# Mutations in a nanobody against a Corynebacterium methyltransferase

The target is methylated-DNA--protein-cysteine methyltransferase from Corynebacterium.

Target sequence: MLRTIDTPIGPLLLTADADGLSRVDFVAVQLGRRETSKVRGEVRNDRDGASTGRRDTKKVRNEVSGGVHGGIDKRGADILDAAQEQLAEYFAGRRREFDLPLNPAPTTKFRAQIHAQLDTIGYGEISSYGELAAAVGRPAATRAVGTACGANPLPIIRPCHRVLRSDGSLGGYAGGLDIKRFLLALEEN

Starting nanobody, numbered sequentially along the chain: EVQLVESGGGLVQPGRSLTLSCAASGFTVSNVSTGWYRQAPGKQRELVAAIASGFTKYADSVKGRFTISRDNAKNSIYLQMNSLRPEDTALYYCAKFKGGFVTQLALGNFAYWGQGTQVTVSS

The two are predicted to dock like this:
Amino acid sequence: MLRTIDTPIGPLLLTADADGLSRVDFVAVQLGRRETSKVRGEVRNDRDGASTGRRDTKKVRNEVSGGVHGGIDKRGADILDAAQEQLAEYFAGRRREFDLPLNPAPTTKFRAQIHAQLDTIGYGEISSYGELAAAVGRPAATRAVGTACGANPLPIIRPCHRVLRSDGSLGGYAGGLDIKRFLLALEEN
Amino acid sequence: EVQLVESGGGLVQPGRSLTLSCAASGFTVSNVSTGWYRQAPGKQRELVAAIASGFTKYADSVKGRFTISRDNAKNSIYLQMNSLRPEDTALYYCAKFKGGFVTQLALGNFAYWGQGTQVTVSS
């Protein structure tokens, strides 16, 4: 179940199911350019995961009971309603923590550990890639931490924007550095 | 400082009901995800129930018998336990999650604050 919401940083695409919010995506804004078609370059990832995951023989066990009437769709819609409301409160400066069920897609153990460490960085606080690497017992893995942060499916909610380089420089951000600066400035009050 | 104080445990007969309470301070229960977990003697902790905005989840073993709720006015979380069985005997803990509740990882980043309240189901 998908919903686009408008925010001060542009549109966000929210993805949820009955078990939780699974993605927050920064929608590419067309600033007088026609490069939106380049986003399609990632469609090929479906082939890798989807092709192998086409052992969708798993679907056989669920399709019969997947006829659960409106209840599953209503839970997904209720989760999107909650996420939309809480993000609006966050951008208005009225919310500092999120009260949402999360169901991100499975990932590597390392990436899951880094994503969980993001939750420890409080509103208006900063951590570094090196500090996250040390926290998961791999202090030399700073570059891998940066890649894991970029693969965060739930930015803002799980706060990868709060991670900087040790010298205070921004590093990267999946939504671009203008958004990262905006979020950091919002949390400074 | 965040505090969670569980109460309402006791000795009850099989088939009876019990309500556990968790009084919270240092945060507002309506703004964060919370839950109950339990630990029986010699066993690992397990999630019993969790609540987030518009969302609840239960362990399969308690589904249909237990109900989690939040009371914003009293800043409290409750666990209503009906049709109690001897296998529900455990120490029950209230918890605040860090960030959102990751529904496929019922363990992990629990923020655990309570001392627990004992529930014993025996004839």
């Amino acid at each position: 179940m998908l919903r686009t919401i408008d925010t001060p940083i542009g549109p966000l695409l929210l993805t949820a199911d009955a078990d939780g919010l699974s993605r927050v995506d920064f929608v590419a804004v067309q600033l007088g350019r026609r490069e939106t078609s380049k986003v399609r370059g990632e469609v090929r990832n479906d082939r890798d995961g989807a092709s192998t995951g086409r052992r969708d023989t798993k679907k056989v066990r669920n399709e019969v009971s997947g006829g659960v009437h409106g209840g599953i769709d209503k839970r997904g819609a209720d989760i999107l309603d909650a996420a939309q409301e809480q993000l609006a409160e966050y951008f208005a400066g009225r919310r500092r923590e999120f009260d949402l069920p999360l169901n991100p897609a499975p990932t590597t153990k390392f990436r899951a550990q880094i994503h969980a460490q993001l939750d420890t960085i409080g509103y208006g606080e900063i951590s570094s890639y090196g500090e996250l690497a040390a926290a998961v017992g791999r202090p030399a893995a700073t570059r891998a931490v940066g890649t894991a942060c970029g693969a965060n499916p739930l930015p803002i909610i799980r706060p990868c924007h709060r991670v900087l380089r040790s010298d205070g420089s921004l590093g990267g951000y999946a939504g671009g550095l203008d958004i990262k600066r905006f979020l950091l400035a919002l949390e400074e009050n | 400082e965040v505090q969670l104080v569980e109460s309402g445990g006791g000795l009850v007969q099989p088939g009876r009901s019990l309500t556990l309470s968790c009084a919270a301070s240092g945060f507002t229960v309506s703004n964060v995800s919370t839950g109950w977990y339990r630990q029986a003697p010699g066993k690992q902790r397990e999630l019993v129930a969790a609540i987030a905005s518009g969302f609840t989840k239960y362990a399969d073993s308690v589904k249909g018998r237990f109900t989690i709720s939040r009371d914003n006015a009293k800043n409290s979380i409750y666990l209503q336990m009906n049709s109690l069985r001897p296998e529900d005997t455990a120490l029950y803990y209230c918890a605040k999650f860090k960030g959102g509740f990751v529904t496929q990882l019922a363990l992990g980043n629990f923020a655990y604050w309570g001392q627990g309240t004992q529930v014993t189901v025996s004839s």

All structures and binding effects here are model predictions, and experiments might show otherwise.

## Phe55Ile

The Phe55Ile mutant looks, in prediction, like a large step backward. Phe55, in the binder's CDR2 loop, rests against target Asp19 and Pro101, whereas the mutant has no reliable placement. A flat aromatic ring plausibly covers proline better than a shorter, branched side chain. The starting sequence remains the working design.

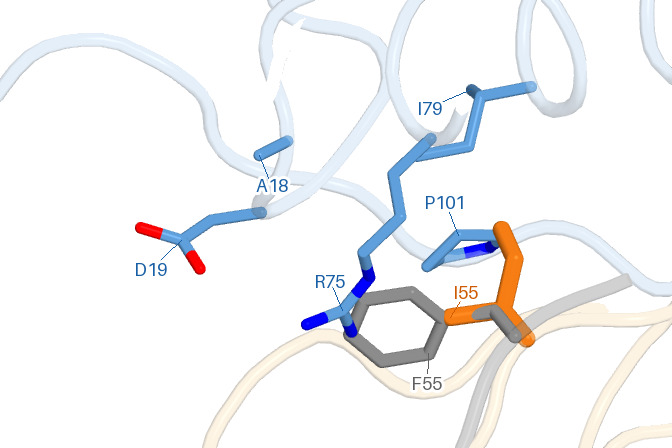
Phe55Ile is overlaid on the earlier pose, with the old side chain gray, the new one orange, and target residues, including Asp19 and Pro101, blue. The close-ups each come from a single predicted structure, whose polar contacts are dashed; only those that persist from model to model count as bonds in the text.

## Ala52Leu

Relative to the working design, Ala52Leu is expected to be strongly detrimental to binding. Ala52 of CDR2 sits against target Asp99 and Leu100. With leucine the binding geometry becomes uncertain, suggesting room for little more than a methyl group. Alanine stays.

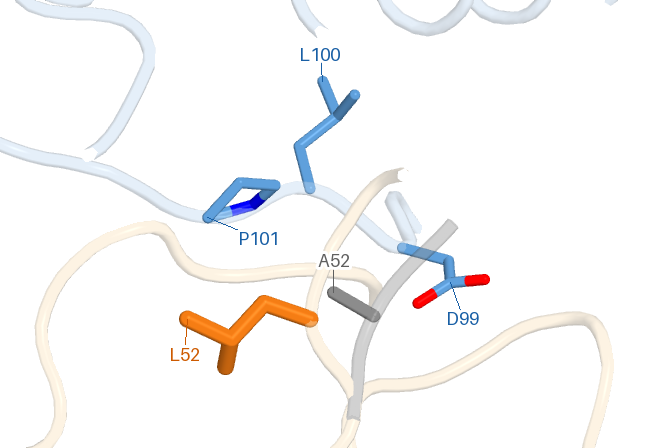
Ala52Leu is overlaid on the earlier pose beside target Asp99, Leu100 and Pro101.

## Gln104Asn

The Gln104Asn mutant loses much of its predicted affinity. In CDR3, Gln104 touches target Asn103 and hydrogen-bonds to the backbone of target Pro104. Asparagine offers the same amide one carbon closer to the main chain and may fall short, although no dependable complex is available to check this. Glutamine is kept.

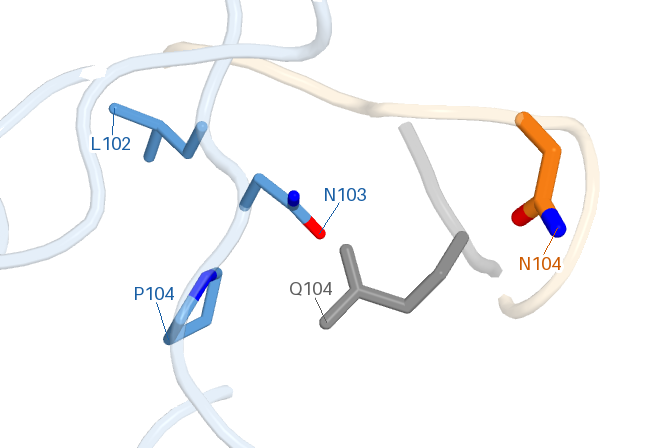
Gln104Asn is overlaid on the earlier pose near target Asn103 and Pro104.

## Phe55Leu and Gly99Leu

The computed reading of Phe55Leu with Gly99Leu is a large loss in affinity. The pair removes the ring beside target Pro101 and adds bulk in CDR3 where glycine only grazes target Phe98. The mutant finds no convincing orientation, and either mutation could be responsible. Neither is retained.

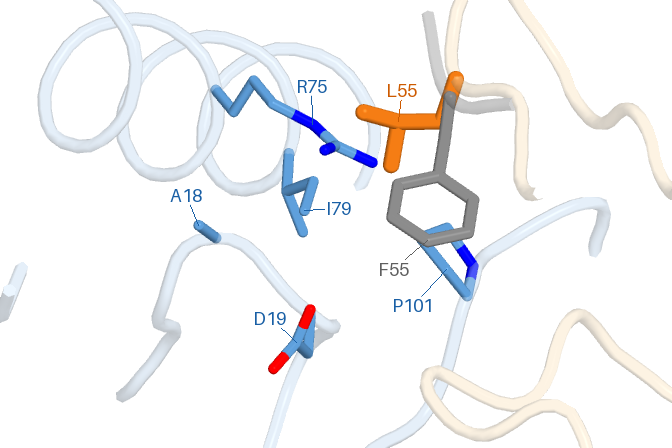
Phe55Leu is overlaid on the earlier pose near target Asp19, Ile79 and Pro101.

## Val32Lys, Gly99Gln and Val102Trp

Applied together, Val32Lys, Gly99Gln and Val102Trp are predicted to be highly detrimental. Val32 of CDR1 contacts target Glu97, and Val102 of CDR3 contacts target Leu102. Lysine could in principle pair with the glutamate, but all three replacements are larger, and crowding may explain why the complex is poorly defined. The working design is unchanged.

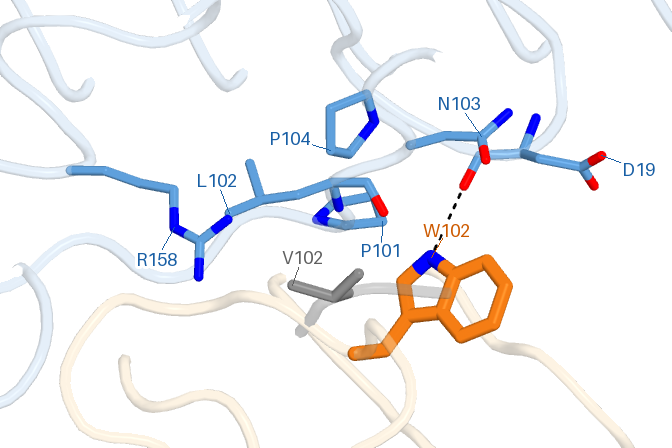
Val102Trp is shown with target Leu102, Pro104 and Arg158.

## Ser33Asp

For Ser33Asp, the predicted effect on binding is very unfavorable. Ser33 of CDR1 hydrogen-bonds to target Asp99 through both backbone and side chain. Aspartate replaces a hydroxyl donor with a negative charge facing another, a likely reason that the mutant cannot be placed with confidence. Serine remains.

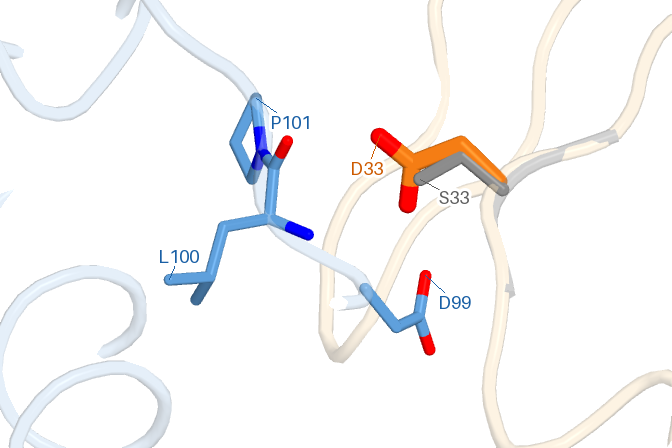
Ser33Asp is overlaid on the earlier pose beside target Asp99 and Leu100.

## Val32Ser, Gly54Lys and Thr103Pro

The mutant combining Val32Ser, Gly54Lys and Thr103Pro looks like an improvement in the model. Ser32 hydrogen-bonds to target Glu97, a polar match that valine cannot offer. Lys54 in CDR2 reaches target Asp78, where glycine has no steady partner. In CDR3, Pro103 merely brushes target Leu102, giving up threonine's hydrogen bonds to the target backbone.

Elsewhere, binder Ala52, Phe55 and Lys98 gain contacts with target Pro101, Asp78 and Thr120, respectively, while binder Asn31, Phe55 and Gln104 lose those with target Arg95, Asp19 and Asn103. No single mutation can be credited, and all three enter the working design.

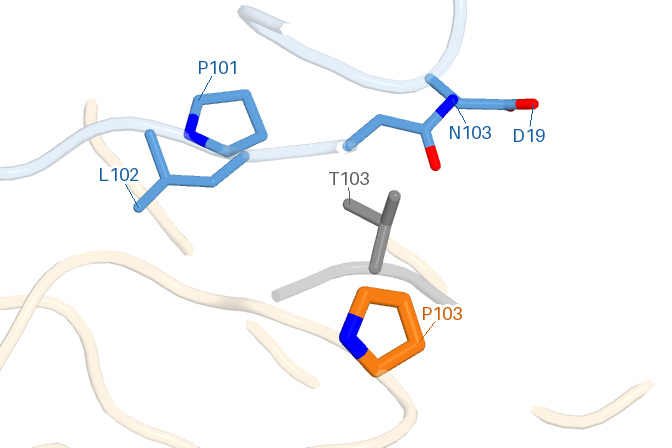
Thr103Pro is shown with target Asp19, Pro101 and Leu102.

## Ser53Asn and Phe110Leu

Relative to the new working design, Ser53Asn with Phe110Leu is expected to benefit binding. Asn53 in CDR2 preserves a backbone hydrogen bond to target Asp99 and also lies against that residue. Leu110 in CDR3 keeps phenylalanine's contacts with Ala116 and Gln117 on a target helix but no longer reaches target Thr120.

Binder Lys54 now forms a salt bridge with target Asp78, binder Phe55 meets target Arg75, and binder Asn109 hydrogen-bonds to target Gln117. The gain may reflect this wider adjustment. Both mutations are carried forward.

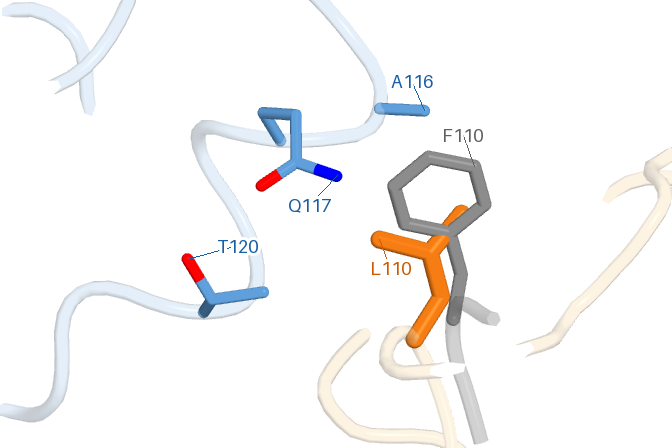
Phe110Leu is shown with target Ala116, Gln117 and Thr120.

## Gly100Leu

The Gly100Leu mutant suffers a steep drop in predicted affinity. Gly100 of CDR3 skims target Phe98, Leu100 and Leu102. Leucine makes fuller contact, with target Phe98, Asp99 and Leu102, and adds a backbone hydrogen bond to target Asp119. However, binder Ser32 and Ser33 lose their bonds to target Glu97 and Asp99. The added bulk appears to displace CDR1, and glycine is kept.

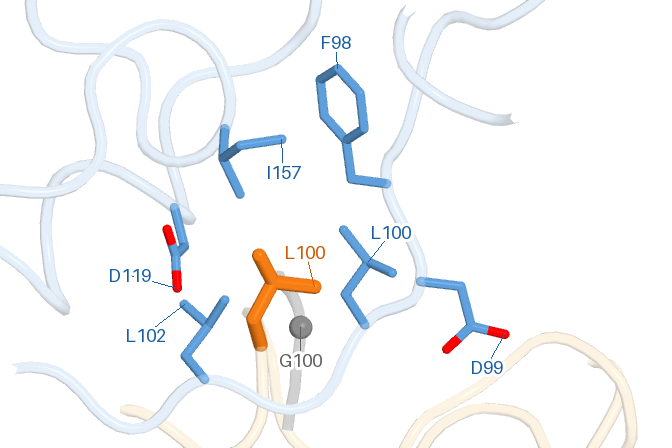
Gly100Leu is shown with target Phe98, Asp99, Leu102 and Asp119.

## Asn53Asp

The computed reading of Asn53Asp is probably no real difference. The backbone hydrogen bond to target Asp99 survives, although two negative charges now lie close together. Serine, asparagine and aspartate all make this bond, which suggests that the main chain does much of the work here. Asn53 stays.

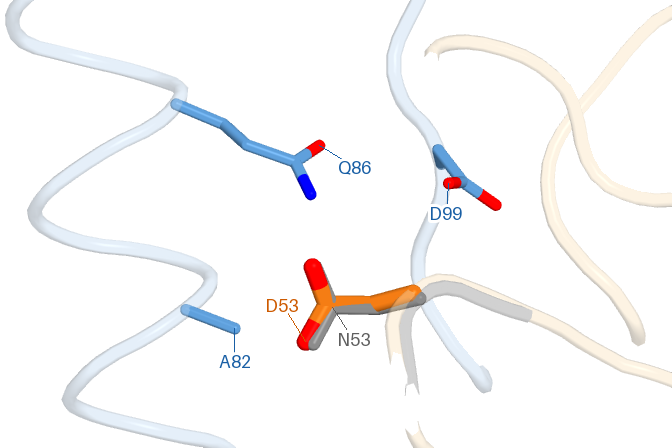
Asn53Asp is shown with target Ala82, Gln86 and Asp99.

## Pro103Thr

Applied to the working design, Pro103Thr is predicted to be beneficial. Proline has neither a hydroxyl nor a backbone NH to donate. The restored threonine hydrogen-bonds to the backbone of target Asp19 and Leu102, pairs its own main chain with the latter, and rests on target Pro101.

Binder Val102 also gains contact with target Pro104, while binder Leu105 and Asn109 let go of target Ala116 and Gln117. Threonine is adopted. By inference, the earlier triple mutant improves despite its proline.

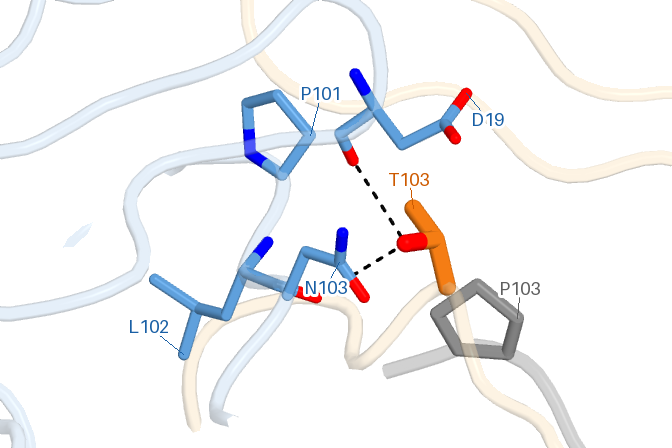
Pro103Thr is shown with target Asp19, Pro101 and Leu102.

## Phe55His, Leu107Ala and Leu110Phe

For Phe55His, Leu107Ala and Leu110Phe together, the prediction is strongly unfavorable. Binder Phe55 by now nestles among target Arg75, Asp78, Ile79 and Pro101. In CDR3, Leu107 covers target Pro104, and Leu110 meets target Ala116 and Gln117. The mutant has no trustworthy binding geometry. A more polar ring and a truncated leucine may cost nonpolar contact, but the three effects cannot be separated. None is kept.

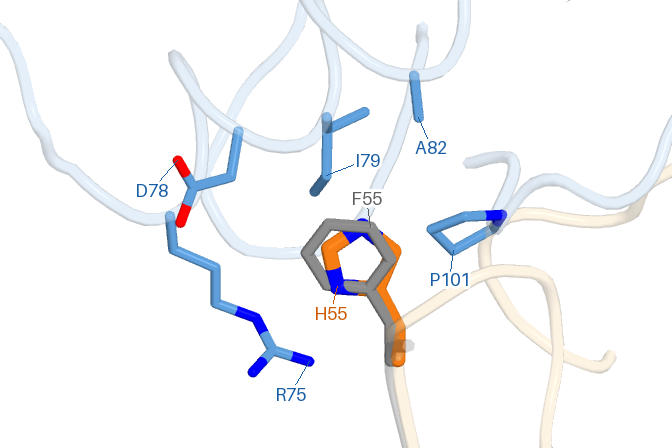
Phe55His is overlaid on the earlier pose among target Arg75, Asp78, Ile79 and Pro101.

## Gly99Lys

The Gly99Lys mutant looks like a major setback in the model. Glycine lightly touches target Phe98 and Asp119. Lysine lies against that aspartate but brings its positive charge near target Arg162. Binder Ser32, Ser33 and Thr103 lose hydrogen bonds to target Glu97, Leu100 and Asp19, respectively, so bulk or repulsion may shift the whole interface. Glycine remains.

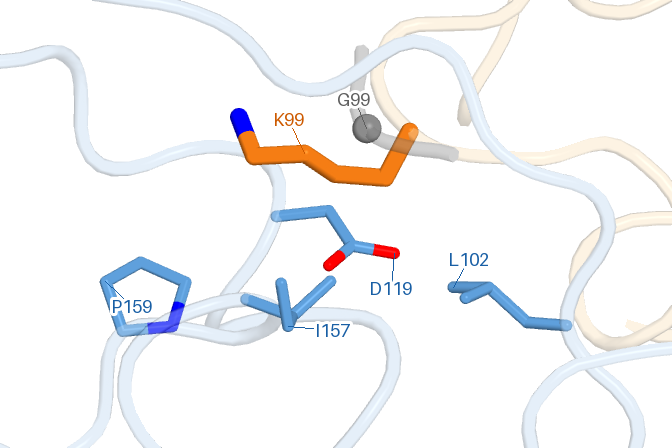
Gly99Lys is shown with target Leu102, Asp119, Ile157 and Pro159.

## Ser32Phe, Asn53Ile and Phe55Thr

Relative to the working design, Ser32Phe, Asn53Ile and Phe55Thr are expected to harm binding severely. They remove the hydroxyl bonded to target Glu97, set a nonpolar group beside target Asp99, and take the ring away from target Pro101. With no well-defined complex, the share of each is unknown. All are set aside.

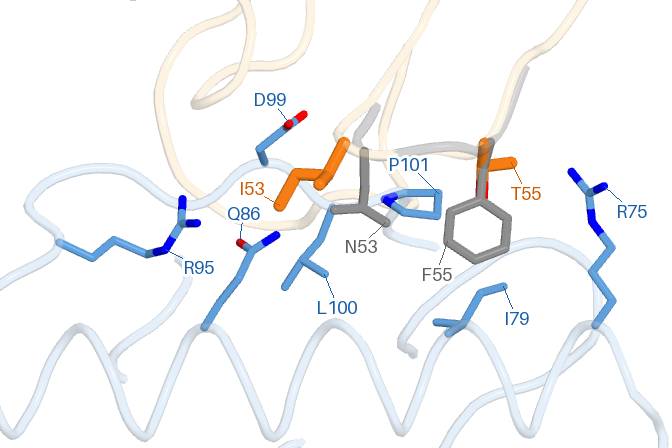
Asn53Ile and Phe55Thr are overlaid on the earlier pose near target Arg75, Ile79, Asp99 and Pro101.

## Ser33Tyr and Gly100Ala

The mutant carrying Ser33Tyr and Gly100Ala loses predicted affinity sharply. Binder Ser33 bonds to target Asp99 and the backbone of target Leu100, while binder Gly100 lies along the same loop. Enlarging both may overfill a close fit, though the mutant's placement is too uncertain to tell. Neither mutation is adopted.

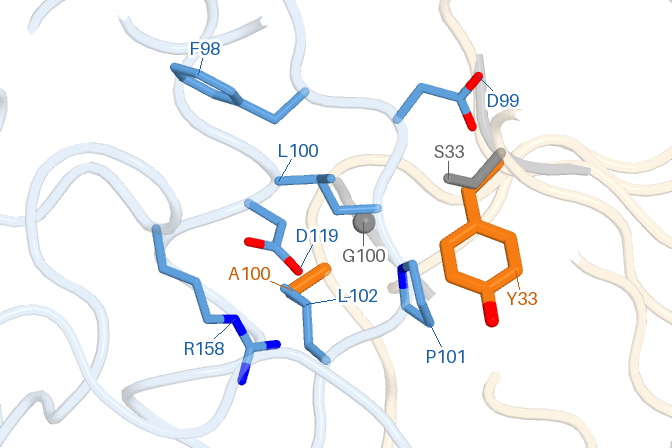
Ser33Tyr and Gly100Ala are overlaid on the earlier pose along target Phe98 to Leu102.

## Val32Ser, Ser53Asn, Gly54Lys and Phe110Leu together

The best design overall carries these four mutations. It has a confidently modelled interface and is predicted to bind far better than the start.

Final sequence: EVQLVESGGGLVQPGRSLTLSCAASGFTVSNSSTGWYRQAPGKQRELVAAIANKFTKYADSVKGRFTISRDNAKNSIYLQMNSLRPEDTALYYCAKFKGGFVTQLALGNLAYWGQGTQVTVSS

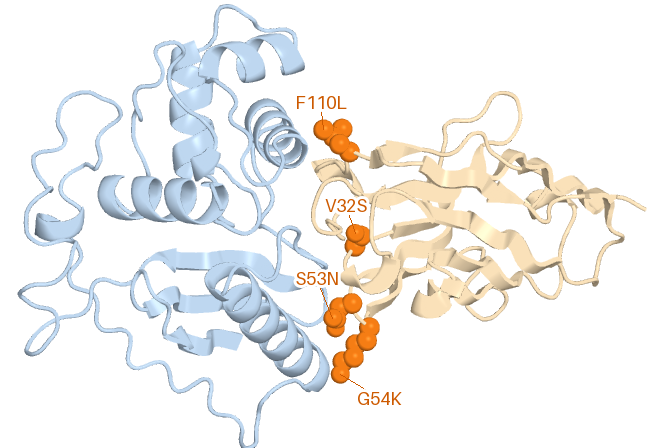
The final complex is shown with the target pale blue, the binder pale orange, and side chains that differ from the start as orange spheres.

The predictions favor a binder that follows the target loop from Glu97 to Pro104 closely. Binder Ser32 and Ser33 offer small hydroxyls to target Glu97 and Asp99, backed by salt bridges from binder Lys96 and framework Arg70. Binder Phe101 and Thr103 pair with the loop's backbone, with threonine preferred over proline.

Around these bonds, the favored binder has phenylalanine at 55 against target Pro101, and aliphatic side chains at 102, 107 and 110. Glutamine is preferred to asparagine at 104, and position 53 accepts several small polar residues. Lys54 is retained, but its contribution is never isolated and it is not among the main final contacts.

The predictions disfavor added bulk at binder Ala52, Gly99 and Gly100, an acid at 33, and replacement of Phe55. New local contacts appear to be a poor trade when they cost the hydrogen bonds along the target loop.